# Replacements in a minibinder against thioesterase PaaD

The target was thioesterase PaaD.

Target sequence: MSTGSITAREMFDADQASQALGIEISELAPGSATVTVTVGETMVNGHGITHGGYVFLLADTAFALACNGYEDSAVAARADIRFLRPTRLGDTLTAVATEKARGGRSGIYDVTVRNGNTVVAEFRGDSRTITR

Starting binder sequence: SSEEEFEKLLEQLKELNPEDFEEFYNFFKEDFKEGIEEGDTEYNTEEQLKEFEEFYEEFKKENPEFFKELEQ

Structure prediction before any mutation:
């Protein structure tokens, strides 16, 4: 477990949506996070293709962890995602969030979602620091 | 101090994201302005925005090779 991320860990431990999907943290530090999930039956359509909303949620979880690795809490102010490849039941997806810049009340984060070595989505989030 | 925060931000942009430097600088400048308009005085004041813009101009004068490369 990375040091300096106690608030982010506490936030994640209370995140029932992520817990219910089986999202796990594999790396956590201020400004960065790696999370994984295995695509389950509740996440796919009738063709076994992952609903994009779950890919978004995985990336958003990584983003939230990365931006909450500091003393002040942060929330999403804006996020967007580009879906590049479909994923399917049984795939294990890895989302890596990286801080691009942080200043004042805001931060910019990129999250790359991979299925093995294949990039399946790119996500960008803008964080907003919450004061008191 | 706000000068220390601005220097740290600009150095981060230069070191970590040189290709996107101007885009991210403009993002933070506009974010400061928006915060002032929204009354977020803890993080953003007109004095801080003015200091940020002045520091940016000084930063450009002191890093001419970096900004020359950005125009490529």
């Amino acid at each position: 477990m990375s040091t300096g991320s106690i608030t982010a860990r506490e936030m994640f431990d209370a995140d029932q949506a992520s817990q219910a999907l089986g999202i796990e943290i594999s790396e956590l530090a201020p400004g960065s996070a790696t999370v994984t999930v295995t695509v389950g039956e509740t996440m796919v359509n009738g063709h076994g293709i992952t609903h994009g909303g779950y890919v978004f949620l995985l990336a958003d979880t990584a983003f939230a962890l990365a931006c909450n690795g500091y003393e002040d809490s942060a929330v999403a102010a804006r996020a967007d995602i580009r879906f590049l490849r479909p994923t399917r039941l049984g795939d294990t997806l890895t989302a890596v969030a990286t801080e691009k810049a942080r200043g004042g009340r805001s931060g910019i984060y990129d999250v790359t979602v991979r299925n093995g070595n294949t990039v399946v989505a790119e996500f960008r989030g803008d964080s907003r620091t919450i004061t008191r | 101090s706000s000068e220390e925060e601005f220097e740290k931000l600009l150095e981060q942009l230069k070191e970590l994201n040189p290709e996107d430097f101007e885009e991210f600088y403009n993002f933070f400048k506009e974010d400061f302005k928006e915060g002032i308009e929204e009354g977020d005085t803890e993080y953003n004041t007109e004095e801080q925005l003015k200091e940020f813009e002045e520091f940016y101009e000084e930063f450009k004068k002191e890093n001419p090779e970096f900004f020359k490369e950005l125009e490529q």

All structures and effects on binding described here are computational predictions, not measurements.

## Round 1: F28V

The binder replacement F28V was disfavored by the calculation. F28, in helix 2, had rested against target residues A101, R102, G103, S106 and I108, whereas the valine variant could not be placed reliably on the target. Valine is also hydrophobic, but probably too short to cover this patch. The starting design was kept.

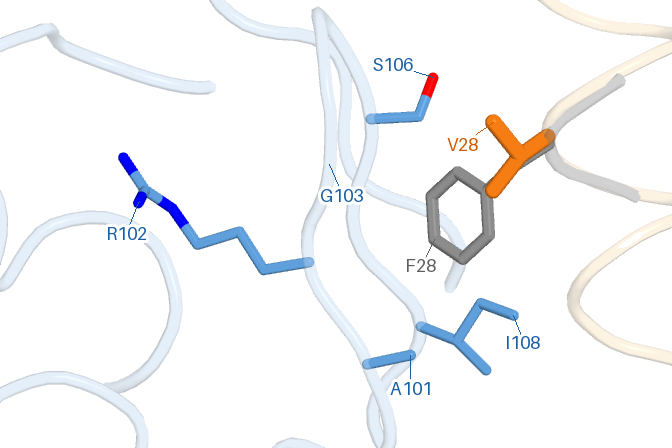
F28V laid onto the earlier pose near target A101, R102, G103, S106 and I108, with the old side chain gray, the new one orange and target residues blue. Dashes in these pictures mark polar contacts in a single prediction; the text follows the consensus of the predictions, so the two can differ.

## Round 2: E54K

With E54K, predicted binding was much stronger. Neither side chain at this helix 3 position made lasting contact with the target, but the interface shifted elsewhere. Binder L9 gained contact with target R102, binder F24 reached target A101, and binder D20 formed a salt bridge with target R124. Binder N17 lost its packing and backbone hydrogen bond with target K100.

The charge reversal may have acted indirectly, through the fold of this very acidic binder. The variant became the best design so far.

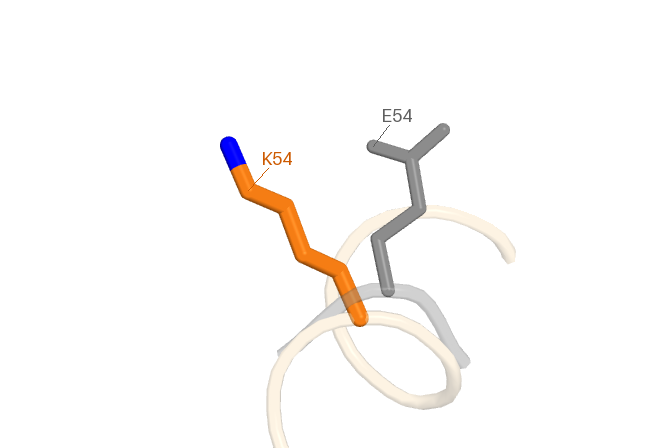
E54K, with the old binder laid onto the new pose and no target residue close enough to draw.

## Round 3: D20E

D20E scored about level with the best design so far. In helix 2, the longer glutamate preserved the salt bridge to target R124 and added one to target K100, but also approached the like-charged target D110. Attraction and repulsion may have cancelled. D20 was retained.

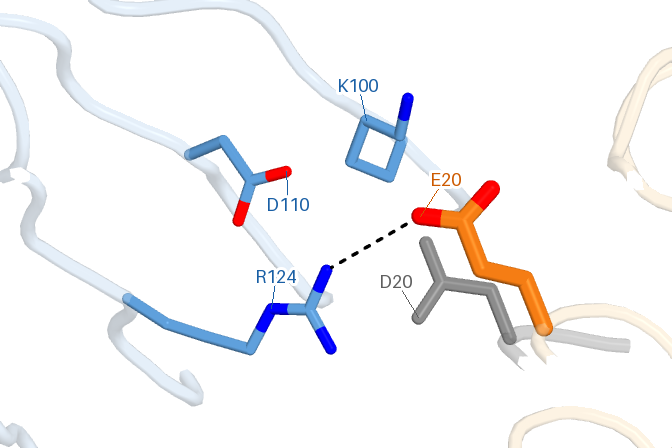
D20E with target K100, D110 and R124.

## Round 4: L13N

L13N was far inferior by the score. L13, in helix 1, had only grazed target A101, yet with asparagine the binding arrangement became uncertain. So slight a contact hardly explains the loss, and the leucine may instead have supported the binder's hydrophobic core. It stayed.

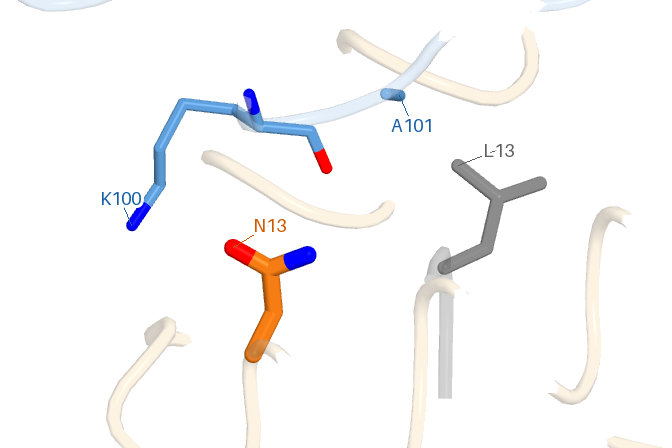
L13N laid onto the earlier pose, with target K100 and A101.

## Round 5: D31Q

D31Q left predicted binding essentially unchanged. D31, in helix 2, had formed a salt bridge with target R105 and a hydrogen bond with target S106. Glutamine hydrogen-bonded to S106 and target R128 instead. Binder D40 gained packing against R105, while binder E38 lost its salt bridge to it. A neutral polar group seemed sufficient here, but was not adopted.

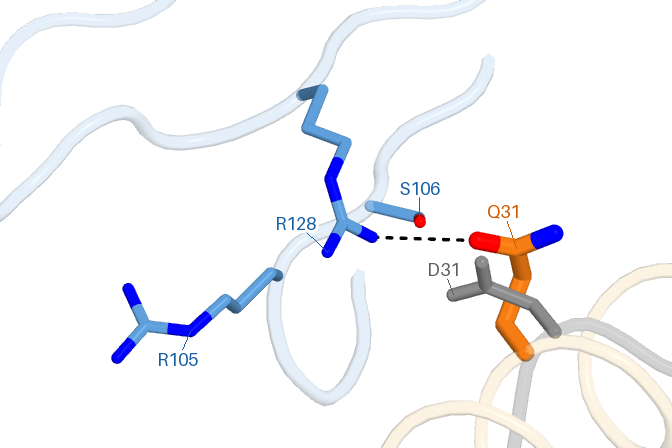
D31Q with target R105, S106 and R128.

## Round 6: F55L

The calculation strongly disfavored F55L. Neither residue at this helix 3 position engaged the target consistently, but binder L9 lost its contact with target R102. The larger phenylalanine may have braced the helices from within, an inference that the interface contacts cannot confirm. F55 was kept.

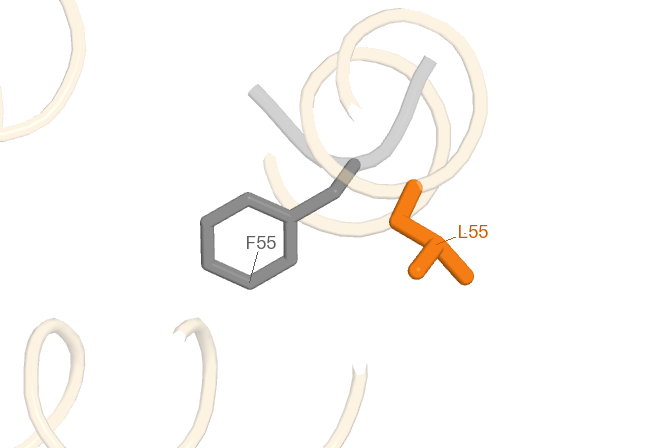
L55 and F55 in the F55L comparison, with no target residue close enough to draw.

## Round 7: L16F

Predicted binding was much weaker with L16F. L16, in the loop after helix 1, had only brushed target K100, and the variant had no dependable placement. The rigid ring may have crowded the loop or the interface, though the contacts leave the cause open. Leucine remained.

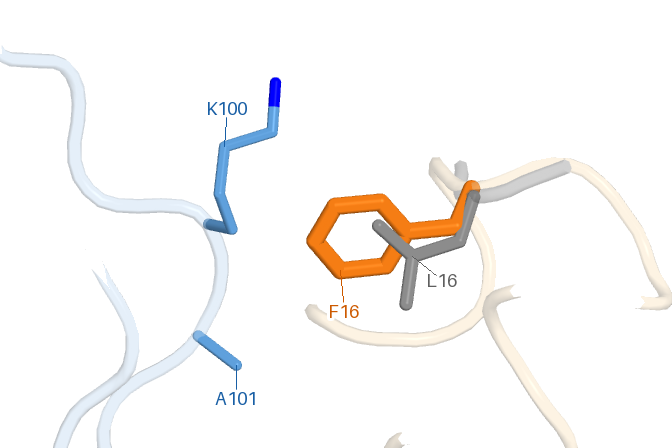
L16F with target K100 and A101.

## Round 8: F28Y

F28Y was neither favored nor disfavored. Tyrosine preserved the packing against target A101, G103, S106 and I108, gave up target R102, and hydrogen-bonded to the backbone of S106. Set beside the valine result, this suggested that the aromatic ring mattered and a hydroxyl was merely tolerated. F28 was retained.

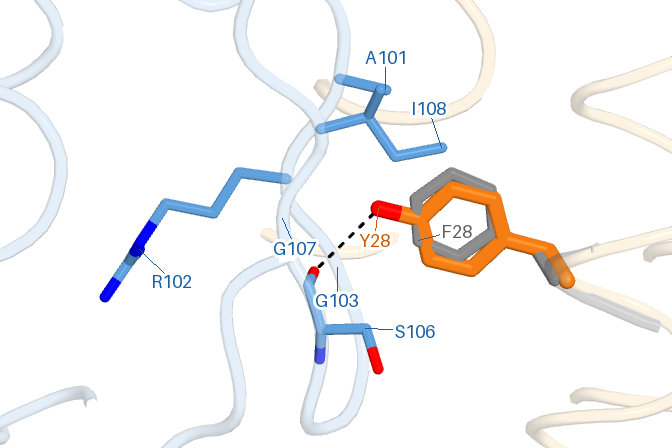
F28Y with target A101, R102, G103, S106, G107 and I108.

## Round 9: E34L

E34L was inferior by the score. E34, in helix 2, had made only marginal contact with target R105, and leucine found no lasting partner. Binder D31 and E38 both lost their salt bridges to R105. Removing an acid may have disturbed the charged network around that arginine, so E34 stayed.

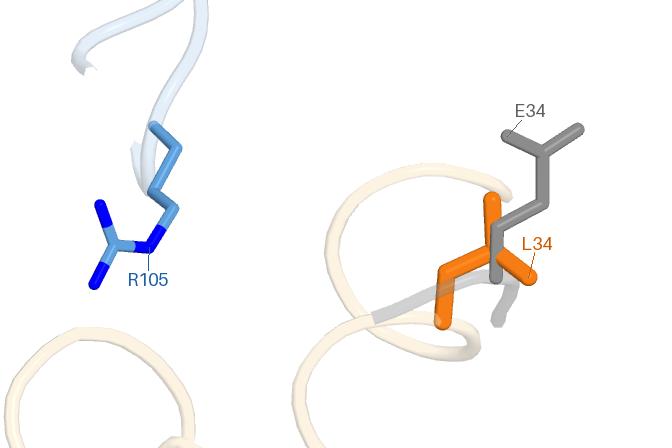
E34L with target R105.

## Round 10: F24M

F24M made predicted binding much weaker. From helix 2, F24 had lain against target K100, A101, I108 and R124, whereas methionine reached only I108. Lysine and arginine have hydrocarbon stems that can pack against a flat ring, and the slender, flexible methionine apparently could not span them. It was not carried forward.

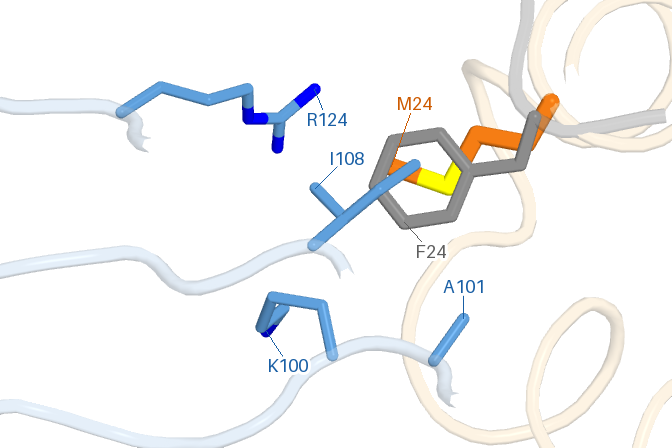
F24M with target K100, A101, I108 and R124.

## Round 11: D20S

D20S was heavily disfavored by the calculation. The short, neutral serine lost the salt bridge to target R124 and made no persistent contact in its place. Since glutamate had been tolerated, negative charge probably mattered more here than exact length. D20 again stayed.

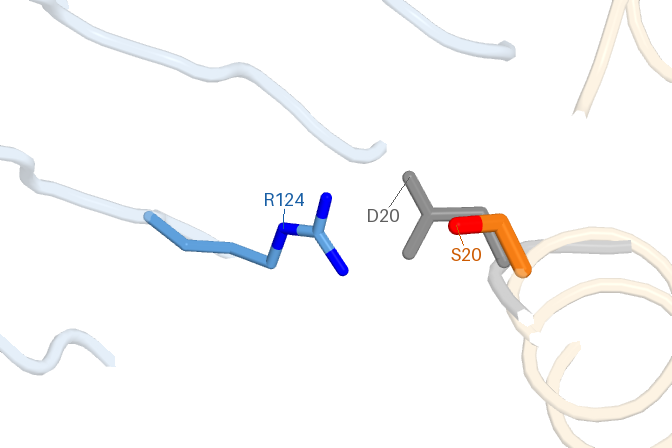
D20S with target R124.

## Round 12: F28V

F28V, now made in the design carrying E54K, was far inferior by the score. The phenylalanine's packing across target A101, R102, G103, S106 and I108 again gave way to an uncertain placement. The earlier gain evidently had not removed the need for a large side chain here, and F28 was kept.

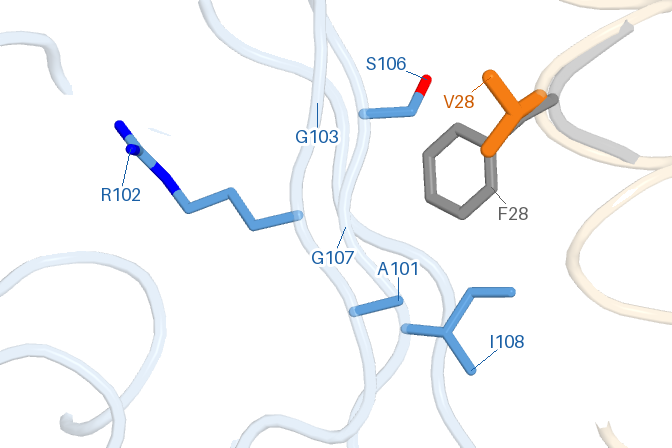
F28V laid onto the earlier pose, with target A101, R102, G103, S106, G107 and I108.

## Round 13: L13W

For L13W, predicted binding was much weaker. Leucine's light touch on target A101 was replaced by no reliable binding arrangement at all. With both polar asparagine and bulky tryptophan faring poorly, the position appeared to need a hydrophobic side chain of moderate size. L13 remained.

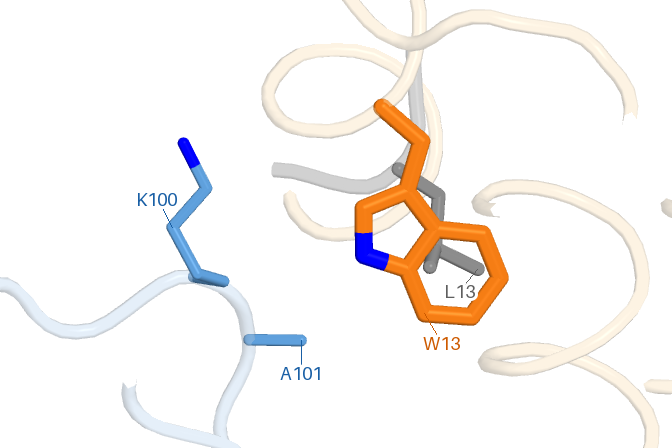
L13W with target K100 and A101.

## Round 14: E51A

E51A made little difference to the score. Neither glutamate nor alanine at this helix 3 position held a contact with the target. Removing an acid from this helix was thus not enough in itself to help, and E51 was retained.

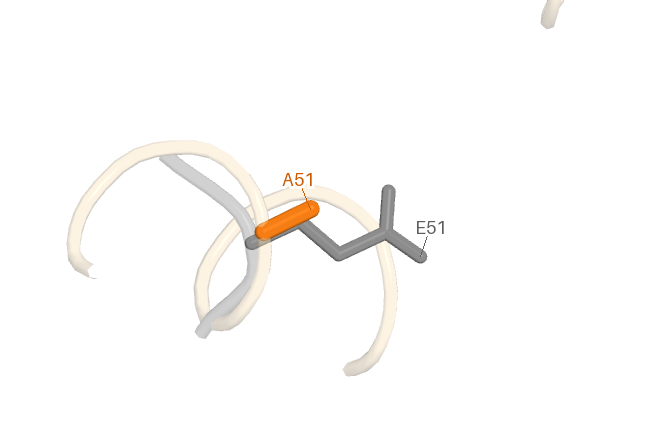
E51A, with no target residue close enough to draw.

## Round 15: N17S

With N17S, predicted binding stayed about the same. This loop asparagine had engaged target K100 in the starting design but had no stable partner after E54K, and serine had none either. Binder Y43 lost contact with target R105, at no evident net cost. N17 was kept.

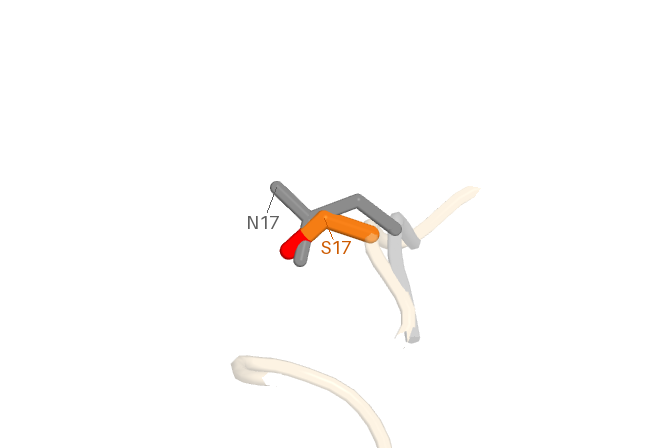
N17S, with no target residue close enough to draw.

## Round 16: N44Y

N44Y was favored by the calculation. N44, in the loop between helices 2 and 3, had scarcely reached target R105. Tyrosine lay against target G104 and R105 and formed hydrogen bonds with the R105 backbone and target R128. Glycine leaves room for a ring to approach the backbone, which probably suited tyrosine.

Binder D31 and E38 lost their salt bridges to R105, as with E34L, but here the new contacts apparently outweighed that loss. The variant became the best design so far.

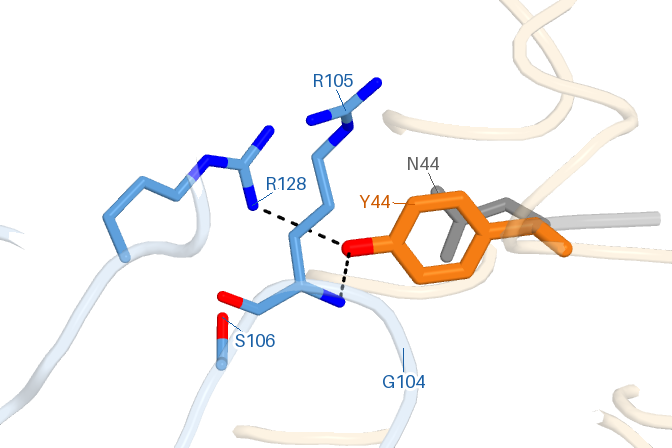
N44Y with target G104, R105, S106 and R128.

## Round 17: Q12M

Predicted binding was weaker with Q12M. Q12, in helix 1, had rested against target K100 and A101 while hydrogen-bonding to target E99 and the backbone of target R102. Methionine touched E99, K100 and A101 but lost the hydrogen bonds, and binder K8 lost its salt bridge to E99. Nonpolar contact seemed a poor substitute for an amide along this strand, so Q12 stayed.

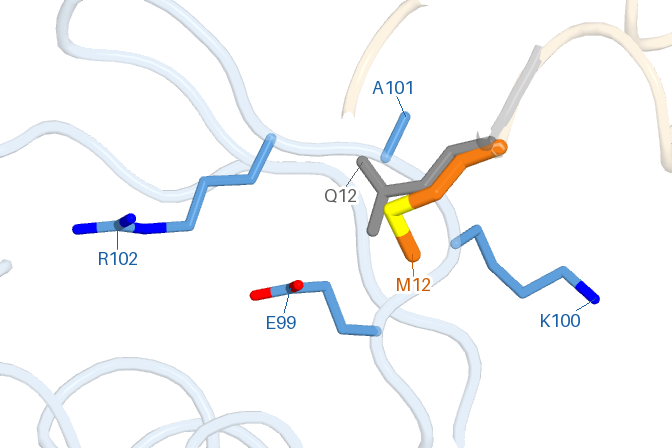
Q12M with target E99, K100, A101 and R102.

## What the predictions favor against PaaD

The best design overall carried E54K + N44Y. It was far superior to the start by the score, and its interface was predicted with confidence.

Final binder sequence: SSEEEFEKLLEQLKELNPEDFEEFYNFFKEDFKEGIEEGDTEYYTEEQLKEFEKFYEEFKKENPEFFKELEQ

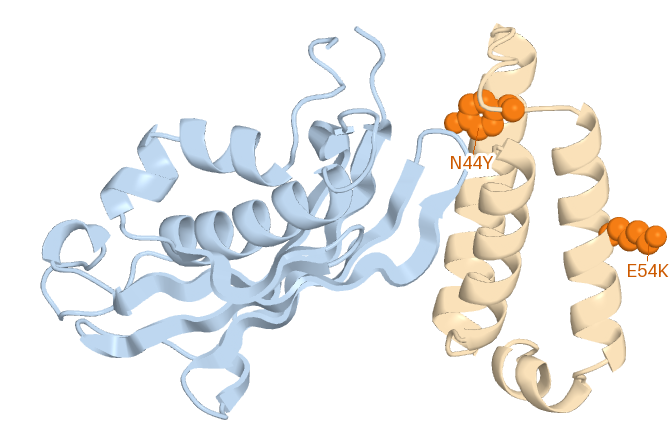
The final complex, with the target pale blue, the binder pale orange and the side chains that differ from the start shown as orange spheres.

The predictions favor aromatic side chains at the center of the interface. Binder F24 and F28, accompanied by F27, covered the target strands around A101, S106 and I108, and tyrosine served about equally well at position 28. Binder Y44, beside Y43, extended this coverage to the target's G104 and R105 loop.

Around the rings, the predictions favor polar partners: an acid at binder position 20 for target R124, glutamine at 12 for target E99 and the R102 backbone, and aspartate or glutamine at 31 for target S106. The final model also paired binder E5, K8, E23 and D40 with target R102, E99, R124 and R105 respectively, though these binder positions were not varied.

Binder residues with little or no target contact also counted, with the calculation preferring L13, L16, E34, K54 and F55 to the alternatives tried. The changes it argues against are shrinking the central aromatics, removing the charge at position 20, trading the amide at 12 for a nonpolar group, and altering the size or polarity of the hydrophobic residues that probably support the fold.